User: The target is a bacterial phage tail assembly protein, or possibly one domain of it: MDQLTVKLQHPTEFDGVRRDTLTLRSPLVRDMRLASRQAPSDAEERELILFGILAGVAPKDLEGMRFTDYKRLQDSYFRLVSTRPDDAAPAGPADEASGTGAALSAV

The starting binder is a nanobody: QVQLQESGGGLVQPGGSLRLSCAASGFTFDDYYMYWVRQAPEKGLEWVSTINWDGSETYYKDSVKGRFTVSRDNAKNTLYLQMNSLKPEDAAQYYCARGGVFGDSSAYRGQGTQVTVSS

A model of the two together, with the target as the first chain:
């Protein structure tokens, strides 16, 4: 799947426009790298930046969401990256993929 | 302050079982994805399992599927890993971690608990 639309139960303002949906597209490698460069040491900020990129909204506007809607956004992201028929082991698409063990090693 | 404390490790024979626990405090536990990771001597950290904020979705490394079960009890702020059919390759220090989409937010992890598998 290329994208998922999330219905917001609490409409939120994005770029001055009140919305009751957000649409996340599937991430590109470029998207992951850009978010990592902007927030190299703060994974929560990095996540907001990534969702901003994928939804076409400013990351700061995501902070205005009710957290119950934000959790549904997180679930939708994992569904996007877990699209293979034989069940994915996604562990976060950037964190647990082959070649990203360095990020997890910081644990 | 975020605190995570792992327990339940020990020495077990191959084929045995252990149940690991992770007690969480200092944050709203049911707002976060939780992770199990492990580290064997002279190896890097290895992802084992992930569970979403309400436990409705779980994810496993292929080598532990069918043997390990991750669960959480949000009323007790506790994460669990049931490990069955343990093998020598499962021997490691096990850590729980808090995170979201990025596992490196798992900078919030506990001190770990040791699992040893010997015949």
């Amino acid at each position: 799947m290329d994208q998922l639309t999330v219905k917001l139960q609490h409409p939120t303002e994005f770029d001055g426009v009140r919305r009751d949906t957000l649409t996340l597209r599937s991430p590109l490698v470029r998207d992951m790298r850009l978010a990592s460069r902007q927030a190299p040491s703060d994974a929560e900020e990095r996540e907001l930046i990534l969702f901003g990129i994928l939804a076409g909204v400013a990351p700061k506007d995501l902070e205005g969401m009710r957290f119950t809607d934000y959790k549904r956004l997180q679930d939708s992201y994992f569904r996007l990256v877990s699209t293979r028929p034989d069940d994915a082991a996604p562990a976060g698409p950037a964190d647990e993929a082959s070649g990203t063990g360095a990020a997890l090693s910081a644990v | 302050q975020v605190q995570l404390q792992e327990s339940g490790g020990g020495l077990v024979q191959p084929g045995g079982s252990l149940r690991l626990s992770c007690a969480a405090s200092g944050f709203t536990f049911d707002d976060y994805y939780m992770y199990w990771v492990r580290q064997a001597p002279e190896k890097g950290l290895e992802w084992v399992s992930t569970i979403n904020w309400d436990g409705s979705e779980t994810y496993y490394k292929d080598s532990v599927k069918g043997r390990f079960t991750v669960s959480r009890d949000n009323a007790k702020n506790t994460l669990y890993l049931q490990m069955n059919s343990l093998k020598p390759e499962d021997a490691a220090q096990y850590y729980c971690a808090r995170g979201g989409v990025f596992g490196d937010s798992s900078a919030y992890r506990g001190q770990g608990t040791q699992v040893t598998v010997s015949s």

What is the site like?

Expert: It is mostly helical. The target offers hydrophobic and aromatic side chains, including Met32, Leu50, Phe51, Tyr77 and Phe78, among polar and charged ones such as Glu47, Lys71, Gln74, Asp75 and Arg79. All structures and binding outcomes here are computed predictions, not measurements. Numbering is sequential along each chain and follows no antibody scheme.

User: The first round changes the binder's tyrosine 33 to phenylalanine, in the binding loop CDR1. What happens?

Expert: Predicted affinity decreases, so the start remains the running best. The mutation keeps the ring but removes a hydroxyl capable of hydrogen bonding. That group may matter, though neither design is placed on the target reliably enough to identify a lost contact.

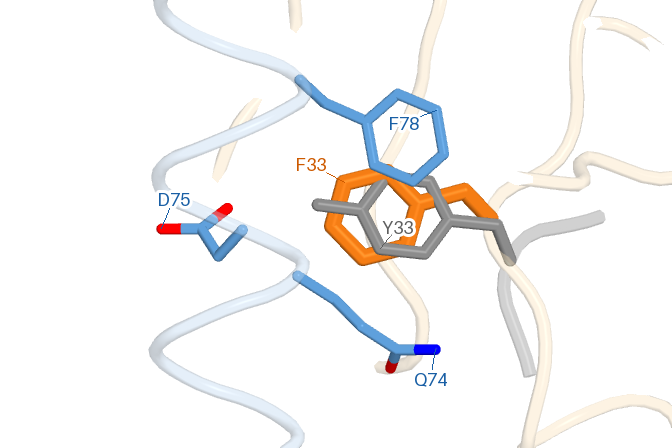
Tyrosine 33 (gray) to phenylalanine (orange), with target residues Gln74, Asp75 and Phe78 in blue. In every panel, a dashed line is a polar contact in that particular model; the description keeps to bonds found in a majority of the models.

User: What about arginine 98 to tyrosine, at the base of CDR3?

Expert: The variant is inferior by the score. A flexible, positive side chain gives way to a neutral ring, but both complexes are too uncertain for contacts to explain the loss.

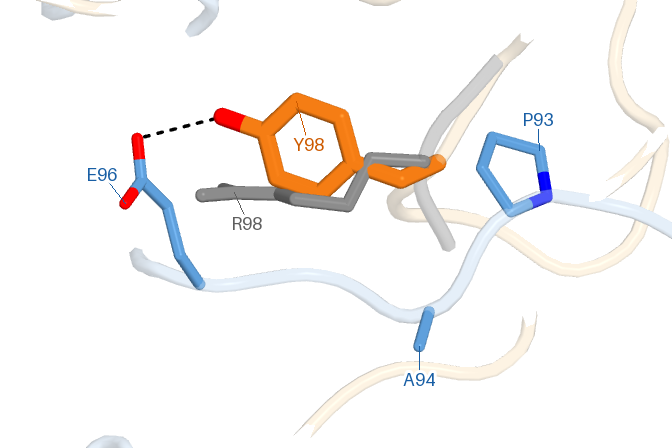
Arginine 98 to tyrosine, the old binder overlaid on the new pose, with target Pro93, Ala94 and Glu96.

User: And tryptophan 53 to glutamate, in CDR2?

Expert: This is predicted to be damaging. It exchanges a broad aromatic surface for a negative charge. Either part of that exchange could be responsible, since neither design has a dependable binding geometry.

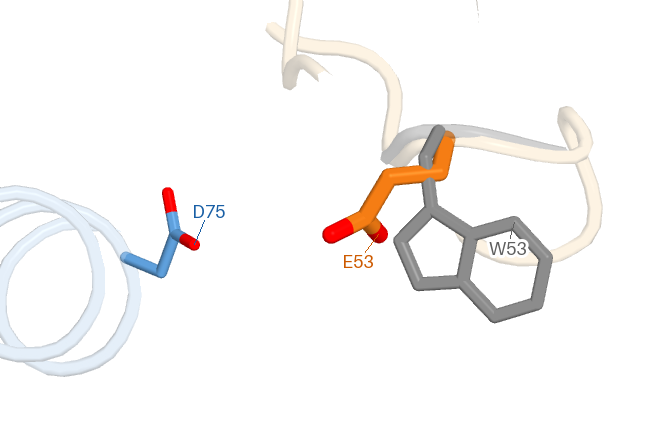
Tryptophan 53 to glutamate, the old binder overlaid on the new pose, with target Asp75.

User: How does tyrosine 59 to serine, also in CDR2, fare?

Expert: Modelled affinity decreases. Serine retains a hydroxyl but offers much less surface to bury, so the ring may be useful, although the binder's placement is unresolved with either residue.

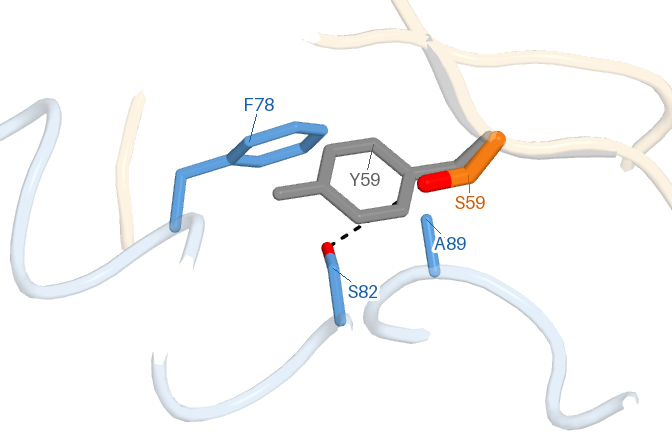
Tyrosine 59 to serine, the old binder overlaid on the new pose, with target Phe78, Ser82 and Ala89.

User: What comes of serine 105 to arginine, in CDR3?

Expert: By the score, it is inferior to the start. Arginine adds length and positive charge, but there are no trustworthy contacts, before or after, to show why that hurts.

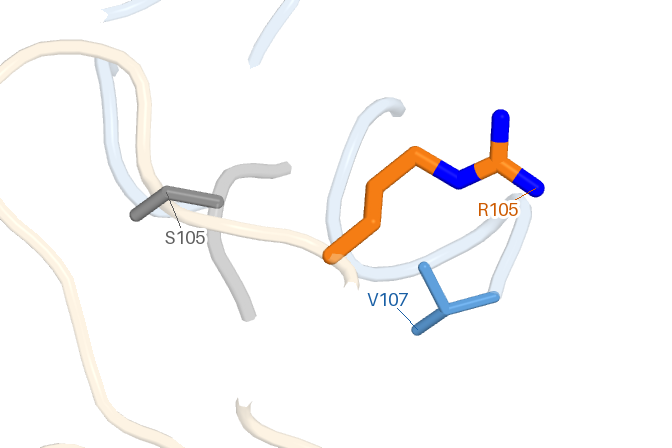
Serine 105 to arginine, the old binder overlaid on the new pose, with target Val107.

User: And valine 101 to leucine, in the same loop?

Expert: The mutation is predicted to be damaging, and the start is still the running best. Both residues are hydrophobic, but leucine is longer and branches farther from the backbone. Shape may therefore matter, a tentative reading while both complexes remain uncertain.

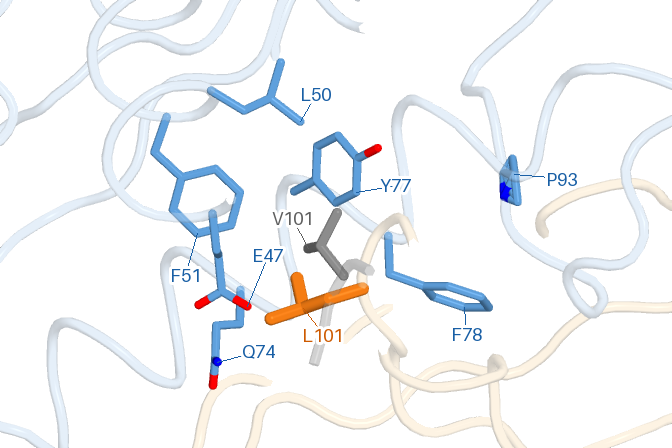
Valine 101 to leucine, with target Glu47, Phe51, Tyr77 and Phe78.

User: What does glycine 103 to phenylalanine do in CDR3?

Expert: Predicted affinity increases, making this the running best. The binder now has a credible placement, in which Phe103 just grazes the target's Gly92 and Pro93. So little contact hardly explains the gain. Replacing a flexible glycine may also restrict the loop to shapes that present its neighbours well.

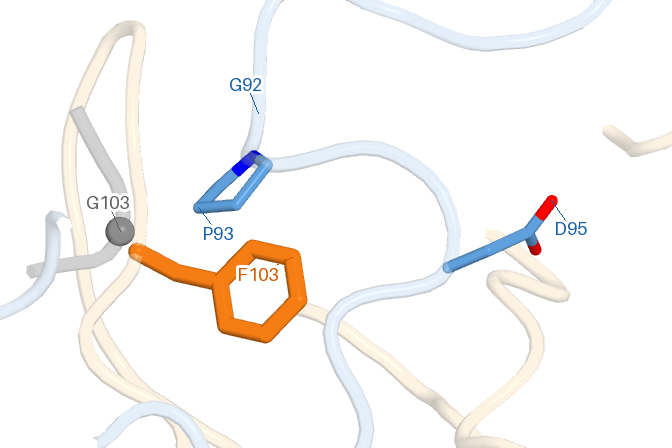
Glycine 103 to phenylalanine, with target Gly92, Pro93 and Asp95.

User: With Phe103 carried forward, what about its neighbour, phenylalanine 102 to aspartate?

Expert: Predicted affinity decreases sharply. In the running best, Phe102 nestles against the target's Met32, Ala43, Arg46, Glu47 and Leu50, along with Ala91 through Pro93. With aspartate, the binder has no reliable placement. A short, charged group probably cannot replace the ring's hydrophobic packing, and the target's Glu47 may repel it.

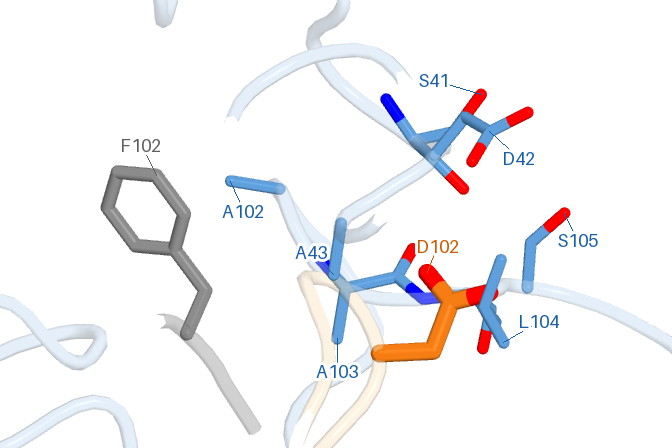
Phenylalanine 102 to aspartate, overlaid on the earlier pose, with target Ser41, Asp42 and Ala43.

User: The next round pairs valine 101 to isoleucine with phenylalanine 103 to tryptophan. How does it compare?

Expert: The pair is superior by the score and enters the running best. Val101 lies against the target's Glu47, Phe51 and Tyr77, with a hydrogen bond from its backbone to Glu47. Ile101 keeps these and also reaches Gln74 and Phe78. The larger Trp103 rests more fully on the target's Gly92 and Pro93 than phenylalanine does. The binder also shifts, and this round alone cannot divide the credit.

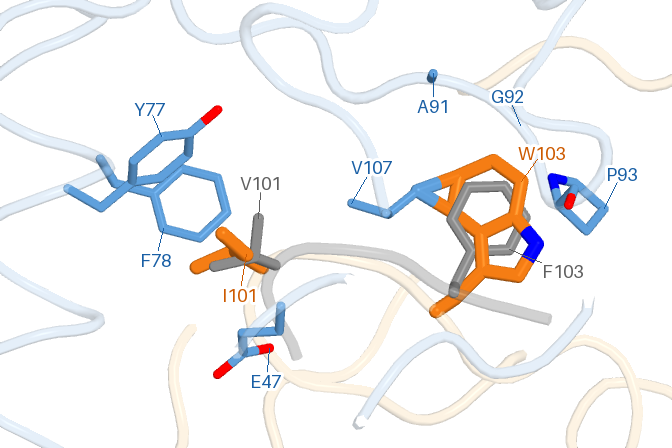
Valine 101 to isoleucine and phenylalanine 103 to tryptophan, with target Glu47, Tyr77, Phe78, Gly92 and Pro93.

User: What happens on changing isoleucine 101 to valine while keeping Trp103?

Expert: The reversal is predicted to be tolerated, with essentially no change, and the running best keeps isoleucine. In a shifted arrangement, valine makes the same backbone hydrogen bond and meets the same target residues, including Gln74 and Phe78. This suggests that Trp103 supplies most of the previous gain.

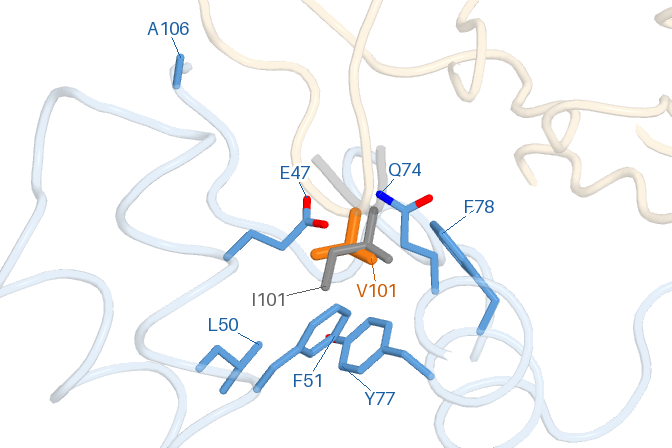
Isoleucine 101 to valine, with target Glu47, Phe51, Gln74, Tyr77 and Phe78.

User: And isoleucine 101 to leucine?

Expert: Leucine is inferior by the score. The binder moves, and residue 101 keeps its backbone bond to the target's Glu47 and its other packing but loses Phe78. Valine and isoleucine both branch at the first side-chain carbon, and each outperforms leucine, so that shape seems to suit this aromatic patch.

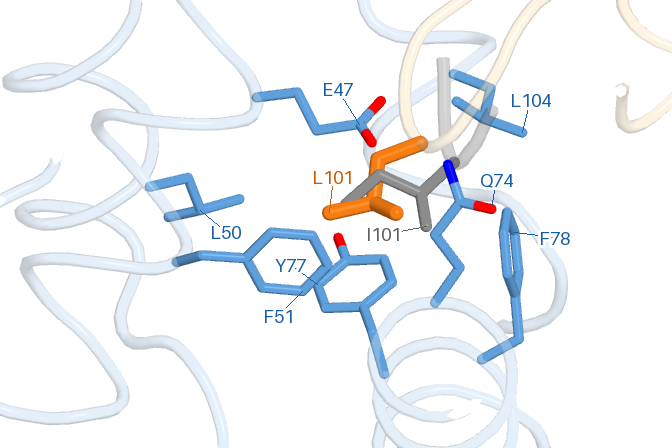
Isoleucine 101 to leucine, with target Glu47, Phe51, Tyr77 and Phe78.

User: How does tryptophan 103 to proline turn out?

Expert: It is predicted to be severely damaging. Tryptophan lies against the target's Gly92 and Pro93, whereas the proline variant has no convincing docked arrangement. Proline removes the aromatic surface and the backbone NH, and may force an unsuitable bend. If stiffening this loop helps, it apparently has to favor a particular shape.

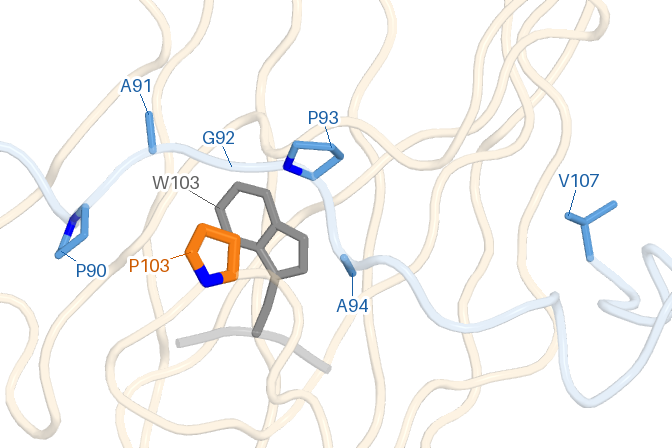
Tryptophan 103 to proline, with target Ala91, Gly92 and Pro93.

User: What about phenylalanine 102 to glutamate?

Expert: Computed affinity decreases steeply. The ring sits against the target's Met32, Arg46, Glu47, Leu50 and Ala106, and with glutamate the whole complex becomes uncertain. Extra reach compared with aspartate brings no rescue, which suggests that this partly hydrophobic pocket is a poor home for a carboxylate.

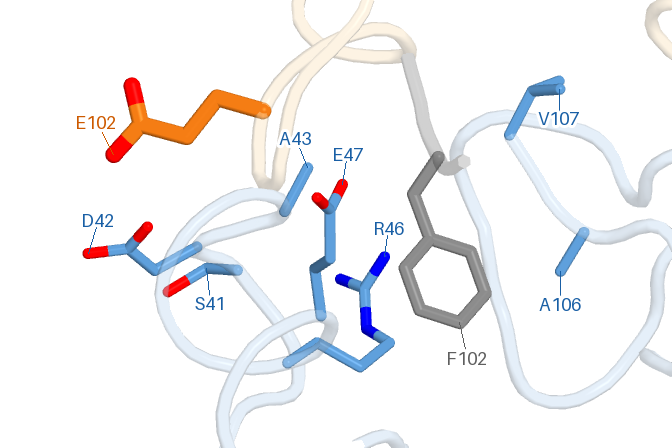
Phenylalanine 102 to glutamate, overlaid on the earlier pose, with target Ala43, Arg46 and Glu47.

User: Back in CDR2, what follows from tryptophan 53 to histidine?

Expert: This is predicted to be advantageous, and His53 joins the running best. Tryptophan contacts the target's Lys71, while histidine keeps that contact and also touches and hydrogen bonds to Gln74. A compact polar ring plausibly suits this polar patch, though the glutamate result shows that polarity alone is insufficient.

The binder also repositions, bringing its Tyr59 against the target's Ser82 and its Glu57 near the like-charged Asp75 of the target. The net gain may thus include both benefits and costs elsewhere.

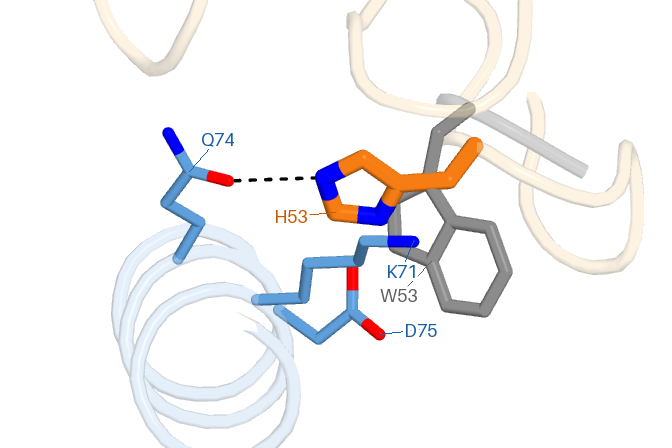
Tryptophan 53 to histidine, with target Lys71, Gln74 and Asp75.

User: How does phenylalanine 102 to methionine compare?

Expert: By the score, it is inferior to the running best. Methionine retains contact with the target's Arg46, Glu47 and Leu50 but loses Met32. The binder shifts and its Tyr33 gains a hydrogen bond to the backbone of target Gln74, without making up the difference. A flexible hydrophobic chain probably fills the pocket less completely than a flat ring.

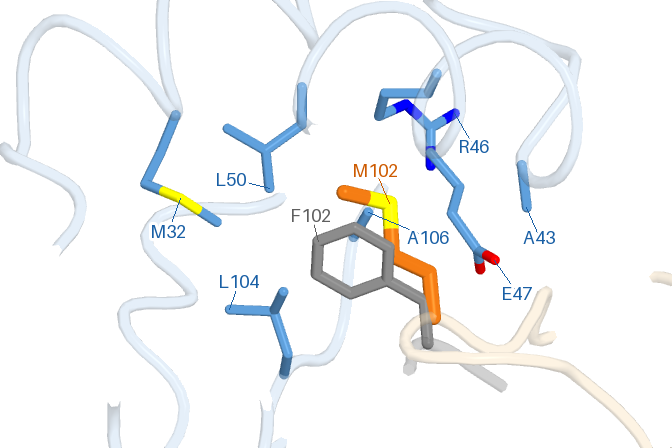
Phenylalanine 102 to methionine, with target Met32, Arg46, Glu47 and Leu50.

User: And glycine 100 to isoleucine, in CDR3?

Expert: Predicted affinity decreases greatly. Glycine only brushes the target's Glu47, Gln74 and Phe78. Isoleucine presses against Ala43, Glu44 and Glu47, but the binder moves and its Tyr33 no longer packs against target Gln74. The added bulk may pry the interface out of register, or the loop may need glycine's backbone freedom.

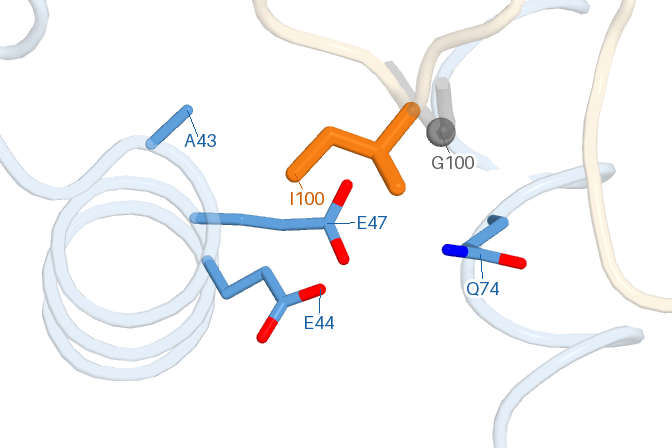
Glycine 100 to isoleucine, with target Ala43, Glu44, Glu47 and Gln74.

User: What about tyrosine 33 to tryptophan in CDR1, together with tryptophan 103 to phenylalanine in CDR3?

Expert: That combination is far inferior by the score. In the running best, Tyr33 lies against the target's Gln74 and Phe78 and hydrogen bonds to Asp75, while Trp103 now only skims target Ala43. The variant cannot be placed reliably. Since Phe103 is compatible with a credible complex in an earlier round, suspicion falls on the bulkier Trp33, which lacks the hydroxyl, but neither mutation is isolated here.

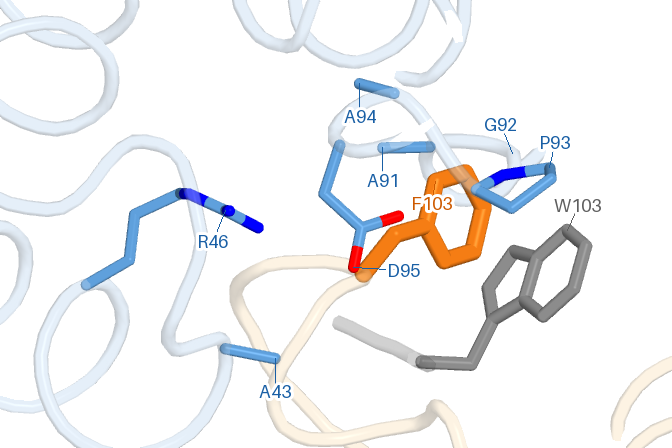
Tryptophan 103 to phenylalanine, overlaid on the earlier pose, with target Ala43, Arg46, Gly92 and Pro93.

User: Which design is best overall?

Expert: It is the one carrying tryptophan 53 to histidine, valine 101 to isoleucine and glycine 103 to tryptophan. It is far superior to the start by the score, and its interface is predicted with confidence.

Its sequence is: QVQLQESGGGLVQPGGSLRLSCAASGFTFDDYYMYWVRQAPEKGLEWVSTINHDGSETYYKDSVKGRFTVSRDNAKNTLYLQMNSLKPEDAAQYYCARGGIFWDSSAYRGQGTQVTVSS

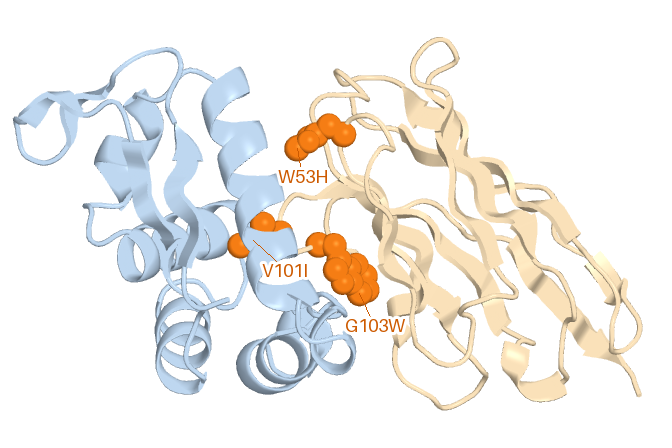
The whole final complex, with the target pale blue, the binder pale orange and side chains that differ from the start as orange spheres.

User: What does this target want from a binder?

Expert: The predictions favor a hydrophobic CDR3 core. Binder position 102 does best as phenylalanine, against the target's Met32, Arg46, Glu47 and Leu50. Position 101 suits isoleucine or valine, which meet the target's Phe51, Tyr77 and Phe78 while the backbone bonds to Glu47. Flanking them, glycine is favored at 100 and tryptophan at 103, although sparse contacts leave the tryptophan's benefit partly unexplained.

Beside that core, the predictions favor rings with polar groups: Tyr33 bonding to target Asp75, His53 bonding to target Gln74, and Tyr59 lying against target Phe78 and Ser82. The binder's Thr50 also meets Phe78, and its Asp31 and Glu57 form modelled salt bridges with the target's Lys71 and Arg79 respectively, though no round tests those three binder positions.

The predictions weigh most heavily against acidic residues at 102, isoleucine's bulk at 100, proline at 103, and tryptophan at 33 paired with phenylalanine at 103. They also disfavor leucine at 101, methionine at 102 and phenylalanine at 33, so even conservative substitutions need the shape and hydrogen-bonding groups that fit this site.